# Mutating a minibinder against a Desulfovibrio tail protein

The target was a tail protein from Desulfovibrio, or possibly one domain of it.

Target sequence: MRKLQALTMFLIQATGLPRSVFNAYVDSGDLIPTGKEMGNGFEVARFRYEASIDVYQYPGDGHHLLALVMAWLVERDTDREQQGLPDPKLVVAMLDADSADVEIAVSFEEPIELVADPAGRIPYAGKMWSVTDVPVDVADAVHGMDGQAVDGGHNG

Starting binder: GKKVDIQSEEFTKLSEKLLKGIIASKGKSKVIPLSKSEAEKVKEYSKELKKIKADDPDILFLQFLFRQVGKKYEIKVVEDDN

This is the structural model for those sequences.
């Protein structure tokens, strides 16, 4: 889920809002098998998924958020039309005159690549493999996304 | 019990068969030949894997693999001969 994570990080940076008001998760997803061989690994499938980005108590009506999403998609996700992906959708629930809960529904398609790894859990062609980029669980994925960027400051 | 053991040889062998079947089809044929016991295990494992909250990328992929086969593929039950 590199694309969902990248978009979510862009929105956090572009809005200047705290990470704690963002909740990004995968609603559903499908594997599109490809079996495309590469050097030391292969693309086993493409993962096509529907995701939601919730922004709690957004200061405004969410129009700016959707504009930011569209700008990022145009710049960073250039294959969407070829992939047949729908445009993102905005749902707004006004809390008061100054704030709203905003949901952005967005679909992505990205490769799942395997690399040979004896400690991996994916068996194929008589070997064990690891996934280099993995879809997050569809039901409740926020926990892992909240924690990843915090500990990047410690270098040995 | 009813819990899936993702480290078991049974689970691993079935996972490899499903993955090989999906890749061989390349989305053109949505039929995977399985024994009767394997077909029953696909349904069972799909439900049990969905209950695991996993942060391991490999386990997440296996969850989607079994879910995909159980929901999007036709399982053709075959006899175990040869």
């Amino acid at each position: 889920m590199r694309k969902l994570q990248a978009l979510t990080m862009f929105l956090i940076q572009a809005t200047g809002l705290p990470r704690s008001v963002f909740n990004a998760y995968v609603d559903s997803g499908d594997l599109i098998p490809t079996g495309k061989e590469m050097g030391n690994g292969f693309e086993v499938a493409r993962f096509r998924y529907e995701a939601s980005i919730d922004v709690y108590q957004y200061p405004g009506d969410g129009h700016h958020l959707l504009a930011l999403v569209m700008a990022w998609l145009v710049e960073r996700d250039t294959d969407r039309e070829q992939q047949g992906l729908p445009d993102p959708k905005l749902v707004v629930a006004m809390l008061d005159a100054d704030s709203a809960d905003v949901e952005i529904a967005v679909s992505f398609e990205e490769p799942i690549e395997l690399v040979a790894d004896p400690a991996g859990r994916i068996p194929y062609a008589g070997k064990m493999w690891s996934v280099t980029d993995v879809p997050v669980d569809v039901a409740d994925a926020v926990h892992g996304m909240d924690g990843q960027a915090v500990d990047g400051g410690h270098n040995g | 019990g009813k819990k899936v053991d993702i480290q078991s040889e049974e689970f691993t062998k079935l996972s490899e068969k499903l993955l090989k079947g999906i890749i061989a089809s390349k989305g053109k044929s949505k039929v995977i030949p399985l024994s009767k016991s394997e077909a029953e295990k696909v349904k069972e494992y799909s439900k049990e894997l969905k209950k695991i909250k996993a942060d391991d990328p490999d386990i997440l992929f296996l969850q989607f693999l079994f879910r995909q086969v159980g929901k999007k593929y036709e399982i053709k039950v075959v006899e175990d001969d040869n």

All structures and changes in binding described here were predicted by computation, not measured.

## Round 1: E16->N

Binder E16, in helix 1, lay against target P123 and Y124 and hydrogen-bonded to the backbone of A125 and G126. Computed against the running best, the starting design, E16->N was strongly negative for binding. No reliable pose emerged. Asparagine is shorter and uncharged, but the contacts did not explain so large a drop.

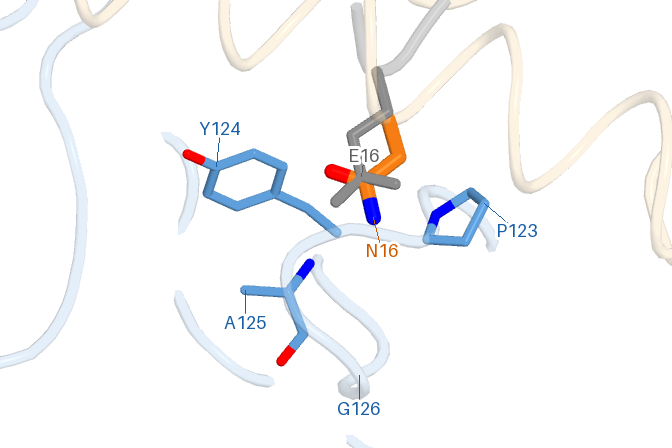
E16->N beside target P123, Y124, A125 and G126, with the old side chain gray, the new one orange and target residues blue. These views use one predicted model apiece and draw its polar contacts as dashes; the text follows the consensus of the predictions, so the two can differ.

## Round 2: R67->K

Binder R67, in helix 3, only grazed target S28. The prediction put R67->K behind the running best. Lysine kept the charge but held no lasting target contact, so arginine's longer reach may have helped at this edge.

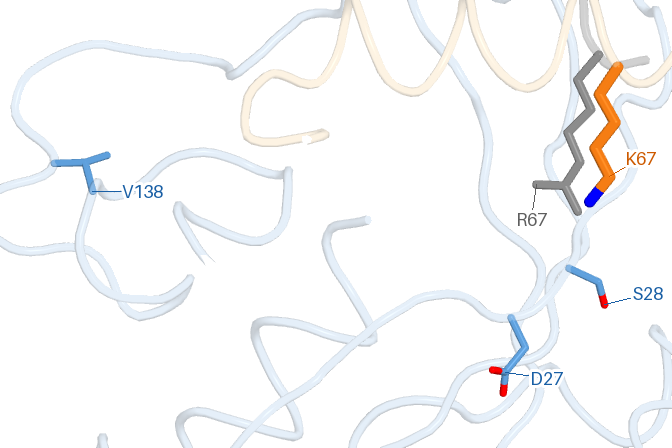
R67->K with target D27, S28 and V138.

## Round 3: I52->F and F64->W

Binder I52 sat in a loop without regular target contact, while F64, in helix 3, rested on target L31 and F47. The modelled variant may well bind far less tightly than the running best. It had no dependable pose. Tryptophan might have crowded the target patch, or F52 might have disturbed the binder's fold.

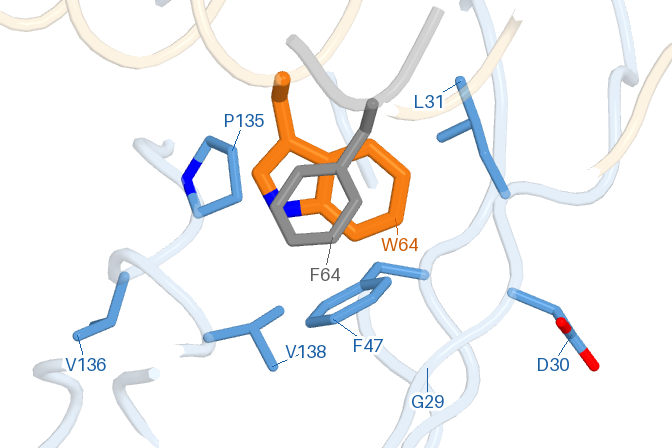
F64->W with target G29, D30, L31 and F47.

## Round 4: D58->E and L65->Y

Both positions were in binder helix 3. D58 hydrogen-bonded to the backbone of target R121 and V131 and nestled against R121, I122 and S130, while L65 brushed target L31. The pair was computed to be strongly negative for binding, and could not be placed with confidence. Backbone partners are fairly rigid, so glutamate's extra carbon may have misplaced the carboxylate, though the bulky tyrosine could also have been responsible.

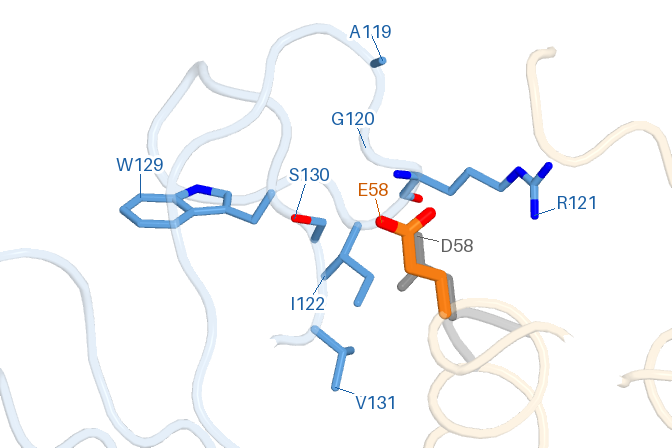
D58->E with target R121, I122, S130 and V131.

## Round 5: K26->S

Binder K26, in a loop, lightly touched target P33 and T34. If tested, K26->S would be expected to trail the running best.

Serine made no persistent target contact. Binder I22 moved from target P33 to L31, and binder L62 picked up target I122. Binder F61 lost its packing on target L31, and binder Q68 its hydrogen bond to that residue's backbone. The lysine may have helped seat the neighboring interface.

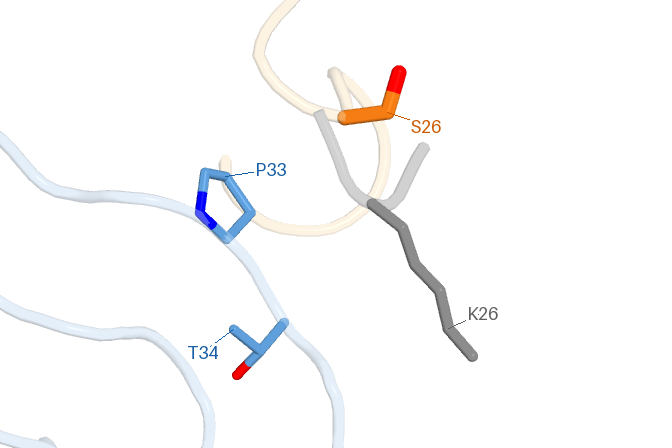
K26->S with target P33 and T34.

## Round 6: E16->S and L62->I

Binder E16 contacted the target from P123 to G126, and L62, in helix 3, skimmed target R121. The predicted variant may well bind less tightly than the running best. Binder I62 packed against target R121 and I122, but S16 retained only target P123. The added packing may not have covered the losses at position 16.

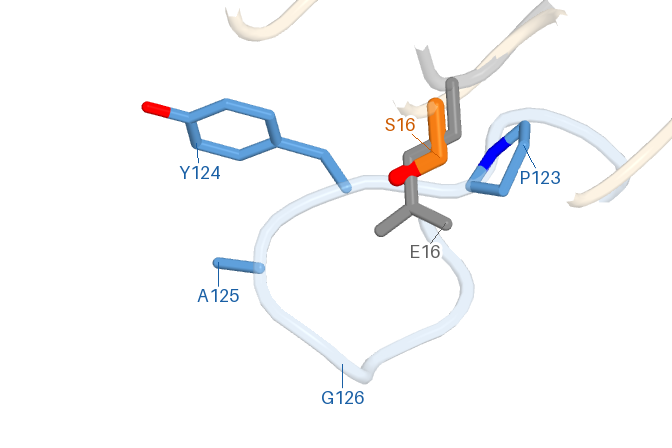
E16->S with target P123, Y124, A125 and G126.

## Round 7: D56->A and L65->I

Binder D56, in the loop before helix 3, formed a salt bridge with target R121, and L65 grazed target L31. Computed against the running best, the pair was heavily negative for binding, with no trustworthy pose. Alanine cannot pair with arginine, which was a plausible cause, but a beta-branched isoleucine might also have strained the helix.

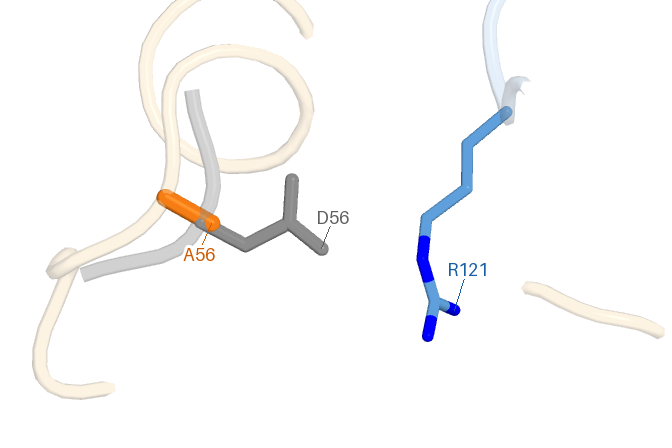
D56->A with target R121, the variant laid onto the earlier design's pose.

## Round 8: L19->V

Binder L19, in helix 1, leaned on target V44 and Y124. The prediction placed L19->V ahead, and it became the running best. Valine kept target Y124 and gave up V44. A smaller hydrophobic side chain may have let the helix settle more comfortably, although the contacts alone did not explain the gain.

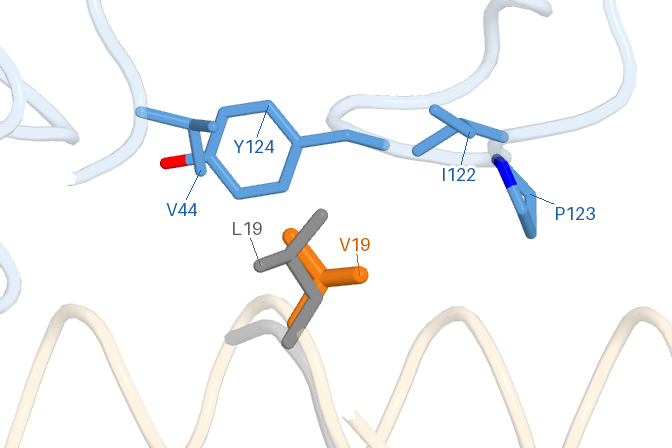
L19->V with target V44, I122, P123 and Y124, the old binder laid onto the new pose.

## Round 9: E16->S

With V19 in place, binder E16 still touched target P123 and Y124 and bonded to the backbone of A125 and G126. Taken alone, E16->S may well bind less tightly than the running best, according to the prediction. The pose shifted, and serine touched only target P123. It apparently neither replaced glutamate's contacts nor preserved the helix's placement.

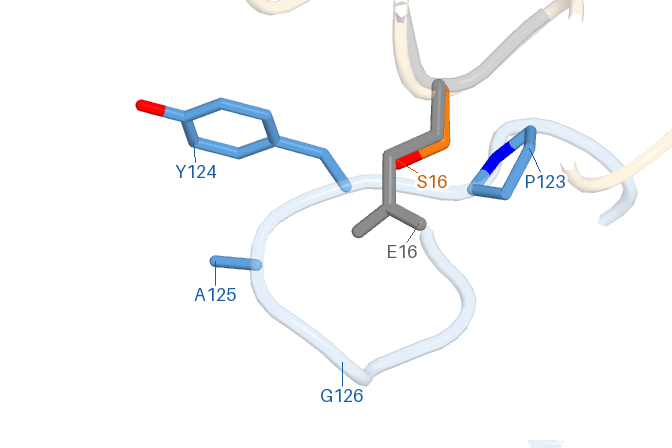
E16->S with target P123, Y124, A125 and G126.

## Round 10: I22->L and K30->P

Binder I22, in helix 1, lay on target P33, while loop residue K30 had no stable target contact. The pair was computed to be positive for binding and was carried forward alongside V19.

In a shifted pose, binder L22 reached target P33 and V44, and binder P30 also met target P33. The hydrogen bond to the target L31 backbone passed from binder Q68 to Y73, and Q68 stopped packing there. Better nonpolar coverage or a stiffer loop could have helped, but neither mutation was isolated.

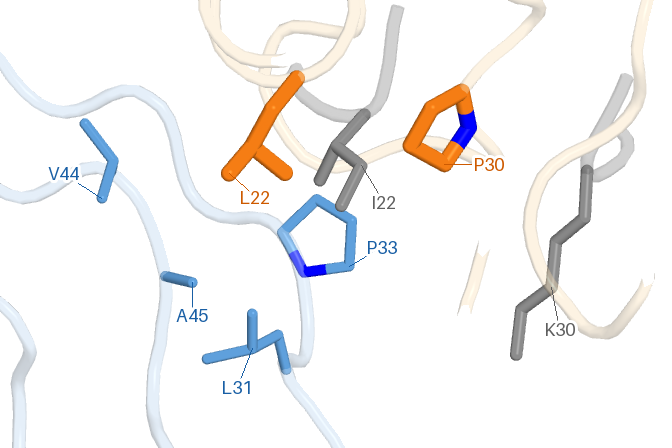
I22->L and K30->P with target L31, P33, V44 and A45.

## Round 11: K28->V and L60->V

Binder loop residue K28 brushed target P33, and L60, in helix 3, packed against target M1. If tested, this pair would be expected to fall behind the running best. Binder V28 still only brushed target P33, while V60 kept target M1 and added F47. The contacts did not account for the decline, though valine's poor fit to helices or the lost lysine might have contributed.

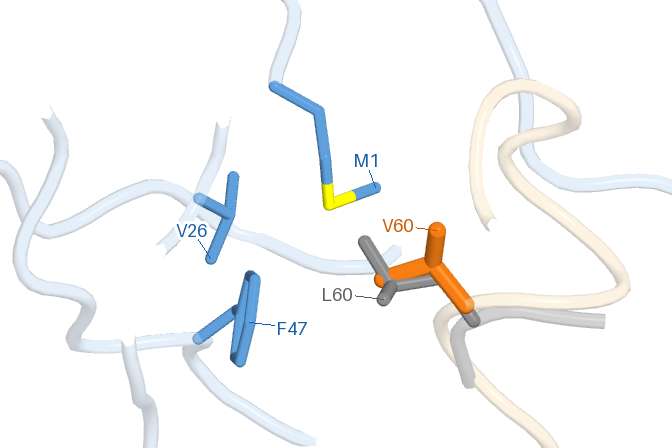
L60->V with target M1, V26 and F47.

## Round 12: L22->F

Binder L22 spanned target P33 and V44. On its own, L22->F was predicted to bind about as tightly as the running best, and it was not kept.

The ring covered target L31, P33 and A45. Binder Q68 regained its packing and backbone bond with target L31 and touched D30, while binder F61 lost target V131. This patch seemed to accommodate a larger hydrophobic group by trading contacts.

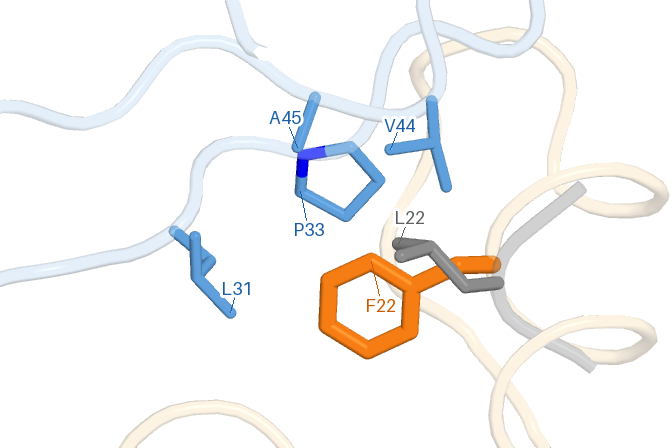
L22->F with target L31, P33, V44 and A45.

## Round 13: L22->E and L62->P

Binder L22 sat on target P33 and V44, and binder L62 on target I122. The computed effect was strongly negative for binding, and no convincing pose was found. Either mutation could have done it: glutamate brought charge to a nonpolar patch, and proline, lacking a backbone NH, tends to break helices.

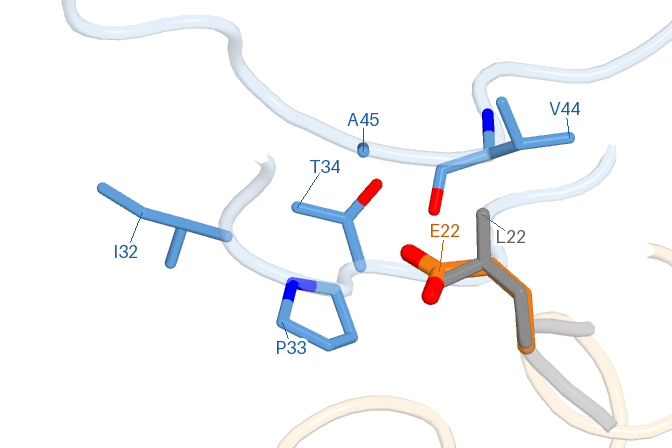
L22->E with target P33, V44 and A45, the variant laid onto the earlier design's pose.

## Round 14: P57->Y and D58->V

At the start of binder helix 3, P57 touched target V131. Binder D58 bonded to the backbone of target R121 and V131 and packed against R121, I122 and S130. The prediction put this pair far behind the running best.

Binder Y57 hydrogen-bonded to target E110 and the M1 backbone, and packed against M1, I112 and V131. Binder V58 touched target R121, I122 and V131 but lacked aspartate's hydrogen bonds. Binder L60 gained target F47, and binder I59 lost target R121. The missing backbone bonds probably outweighed the additions, though tyrosine's role was not isolated.

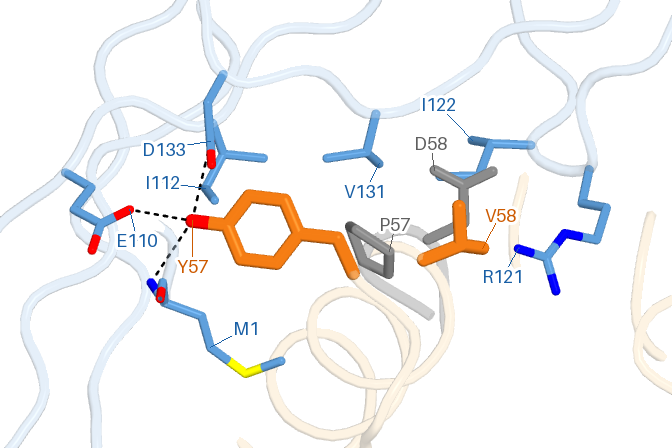
P57->Y and D58->V with target M1, E110, I112, R121, I122 and V131.

## Round 15: D55->V and P57->D

Binder loop residue D55 made no consistent target contact, and P57 rested on target V131. The variant was predicted to bind more tightly than the running best, and both mutations were kept.

Binder V55 grazed target R121. Binder D57 retained target V131, packed against M1 and hydrogen-bonded to its backbone. That bond, with D58 intact, may have helped, as might removing the charge at binder position 55.

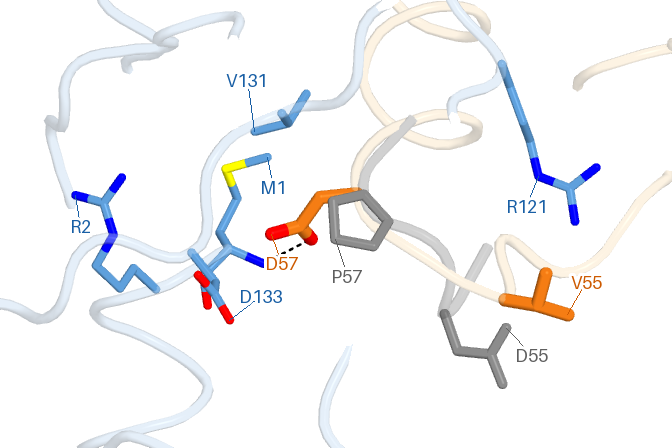
D55->V and P57->D with target M1, R2, R121 and V131.

## Round 16: I6->A and E16->D

Binder I6, in a loop, just reached target R121, while E16 held its contacts with target P123 through G126. The pair was computed to be flat for binding and was not adopted.

Binder A6 lost contact, and D16 kept only the bond to the target A125 backbone. Binder F11 gained packing on target P123, binder S15 bonded to its backbone, and binder F61 reached target L114. Binder V19 lost target I122, and binder K20 lost target Y124. These gains and losses may have balanced.

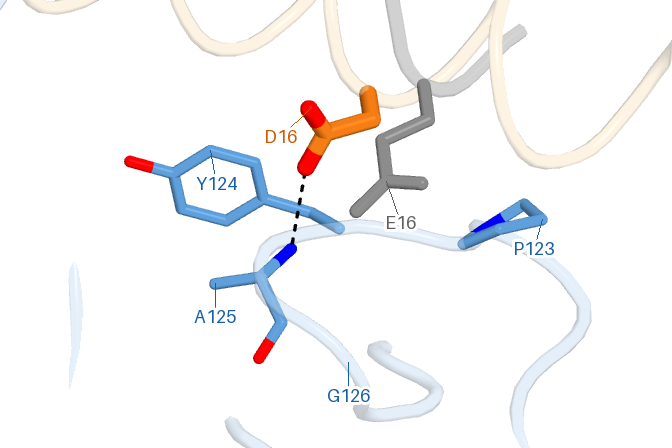
E16->D with target P123, Y124, A125 and G126.

## Round 17: E16->S and F64->I

Binder E16 engaged target P123 through G126, and binder F64 now covered target V26, S28, G29, L31 and F47. If tested, the pair would be expected to finish far behind the running best.

Binder S16 kept just target P123, and I64 just target L31 and F47, although binder Q68 added packing on target D30. Serine had already hurt the prediction by itself, and losing the broad ring probably compounded that.

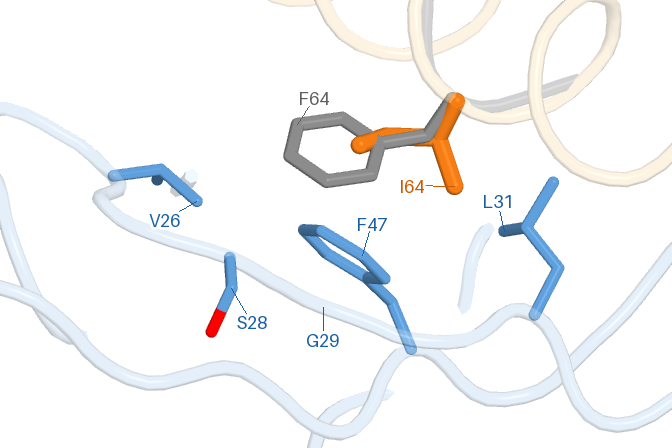
F64->I with target V26, S28, G29, L31 and F47.

## Round 18: E16->G and I23->V

In binder helix 1, E16 contacted target P123 through G126, and I23 lay against target V44 and Y124. The modelled variant may well bind about as tightly as the running best, which stayed unchanged.

Binder G16 hardly touched target P123, and V23 exchanged target V44 for F42 while keeping Y124. Binder I6 packed on target R121, and binder K20 lost target Y124. The contacts did not explain why glycine was tolerated where serine was not. V23 may have compensated, but E16's hydrogen bonds were evidently not always required.

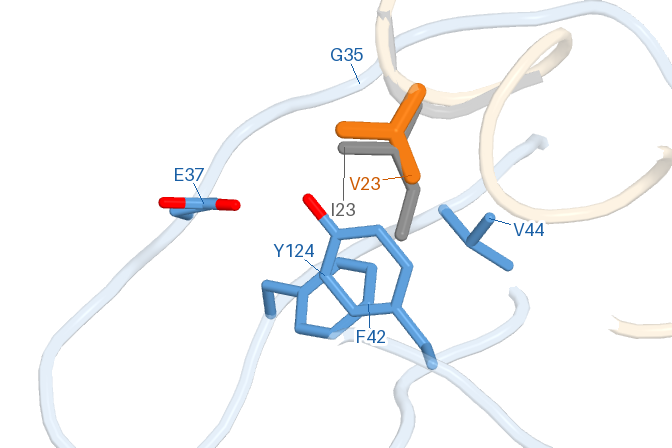
I23->V with target F42, V44 and Y124.

## Round 19: F64->V

Binder F64 spread across target V26, S28, G29, L31 and F47. Computed against the running best, F64->V was negative for binding.

Valine touched target D30, L31 and F47 but lost V26, S28 and G29. Binder L60 gained target F47, while binder R67 and Q68 bonded to the backbone of target G29 and L31, respectively. These additions apparently could not replace the flat aromatic ring.

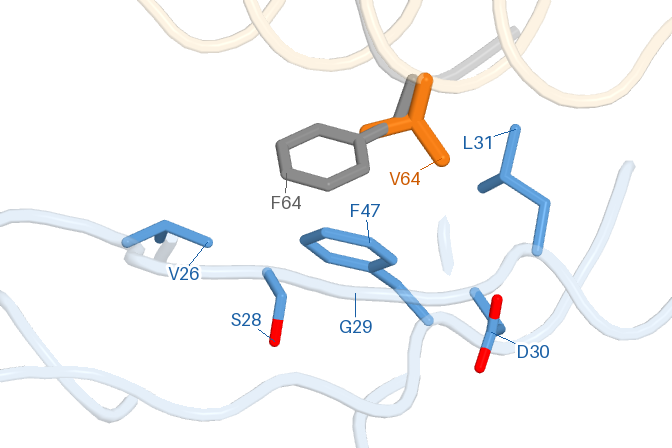
F64->V with target V26, S28, G29, D30, L31 and F47.

## The final design

The overall best came from round 15 and carried L19->V, I22->L, K30->P, D55->V and P57->D. It was predicted to bind far better than the starting design, with a confidently modelled interface.

Final binder: GKKVDIQSEEFTKLSEKLVKGLIASKGKSPVIPLSKSEAEKVKEYSKELKKIKAVDDDILFLQFLFRQVGKKYEIKVVEDDN

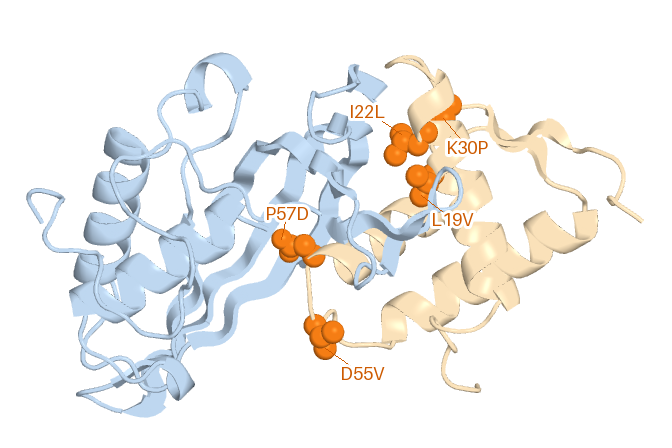
The final complex, with the target pale blue, the binder pale orange and side chains that differ from the start as orange spheres.

## What this target wants from a binder

The predictions favored acidic residues around the start of binder helix 3: D56 for the salt bridge to target R121, D57 for the target M1 backbone, and D58 for the backbone of target R121 and V131. That evidence came from paired mutations.

They also favored a hydrophobic center. Binder F64 suited the target surface around V26, L31 and F47, and every variant replacing it fared worse. Binder F61, never mutated, covered target L31, V44, I112, I122 and V131.

In binder helix 1, the predictions preferred valine over leucine at 19, facing target Y124. Leucine or phenylalanine served at binder 22, beside target P33, with binder P30 nearby. Glutamate at binder 16 was a sound choice for target P123 through G126, although aspartate and glycine held level in paired mutations.

The predictions argued against asparagine or serine at binder 16, valine at 64, and the mutations K26->S and R67->K, despite how lightly those old side chains touched the target. More tentatively, they disfavored charge at binder 22, proline in the middle of helix 3, and giving up D58's backbone hydrogen bonds for extra packing.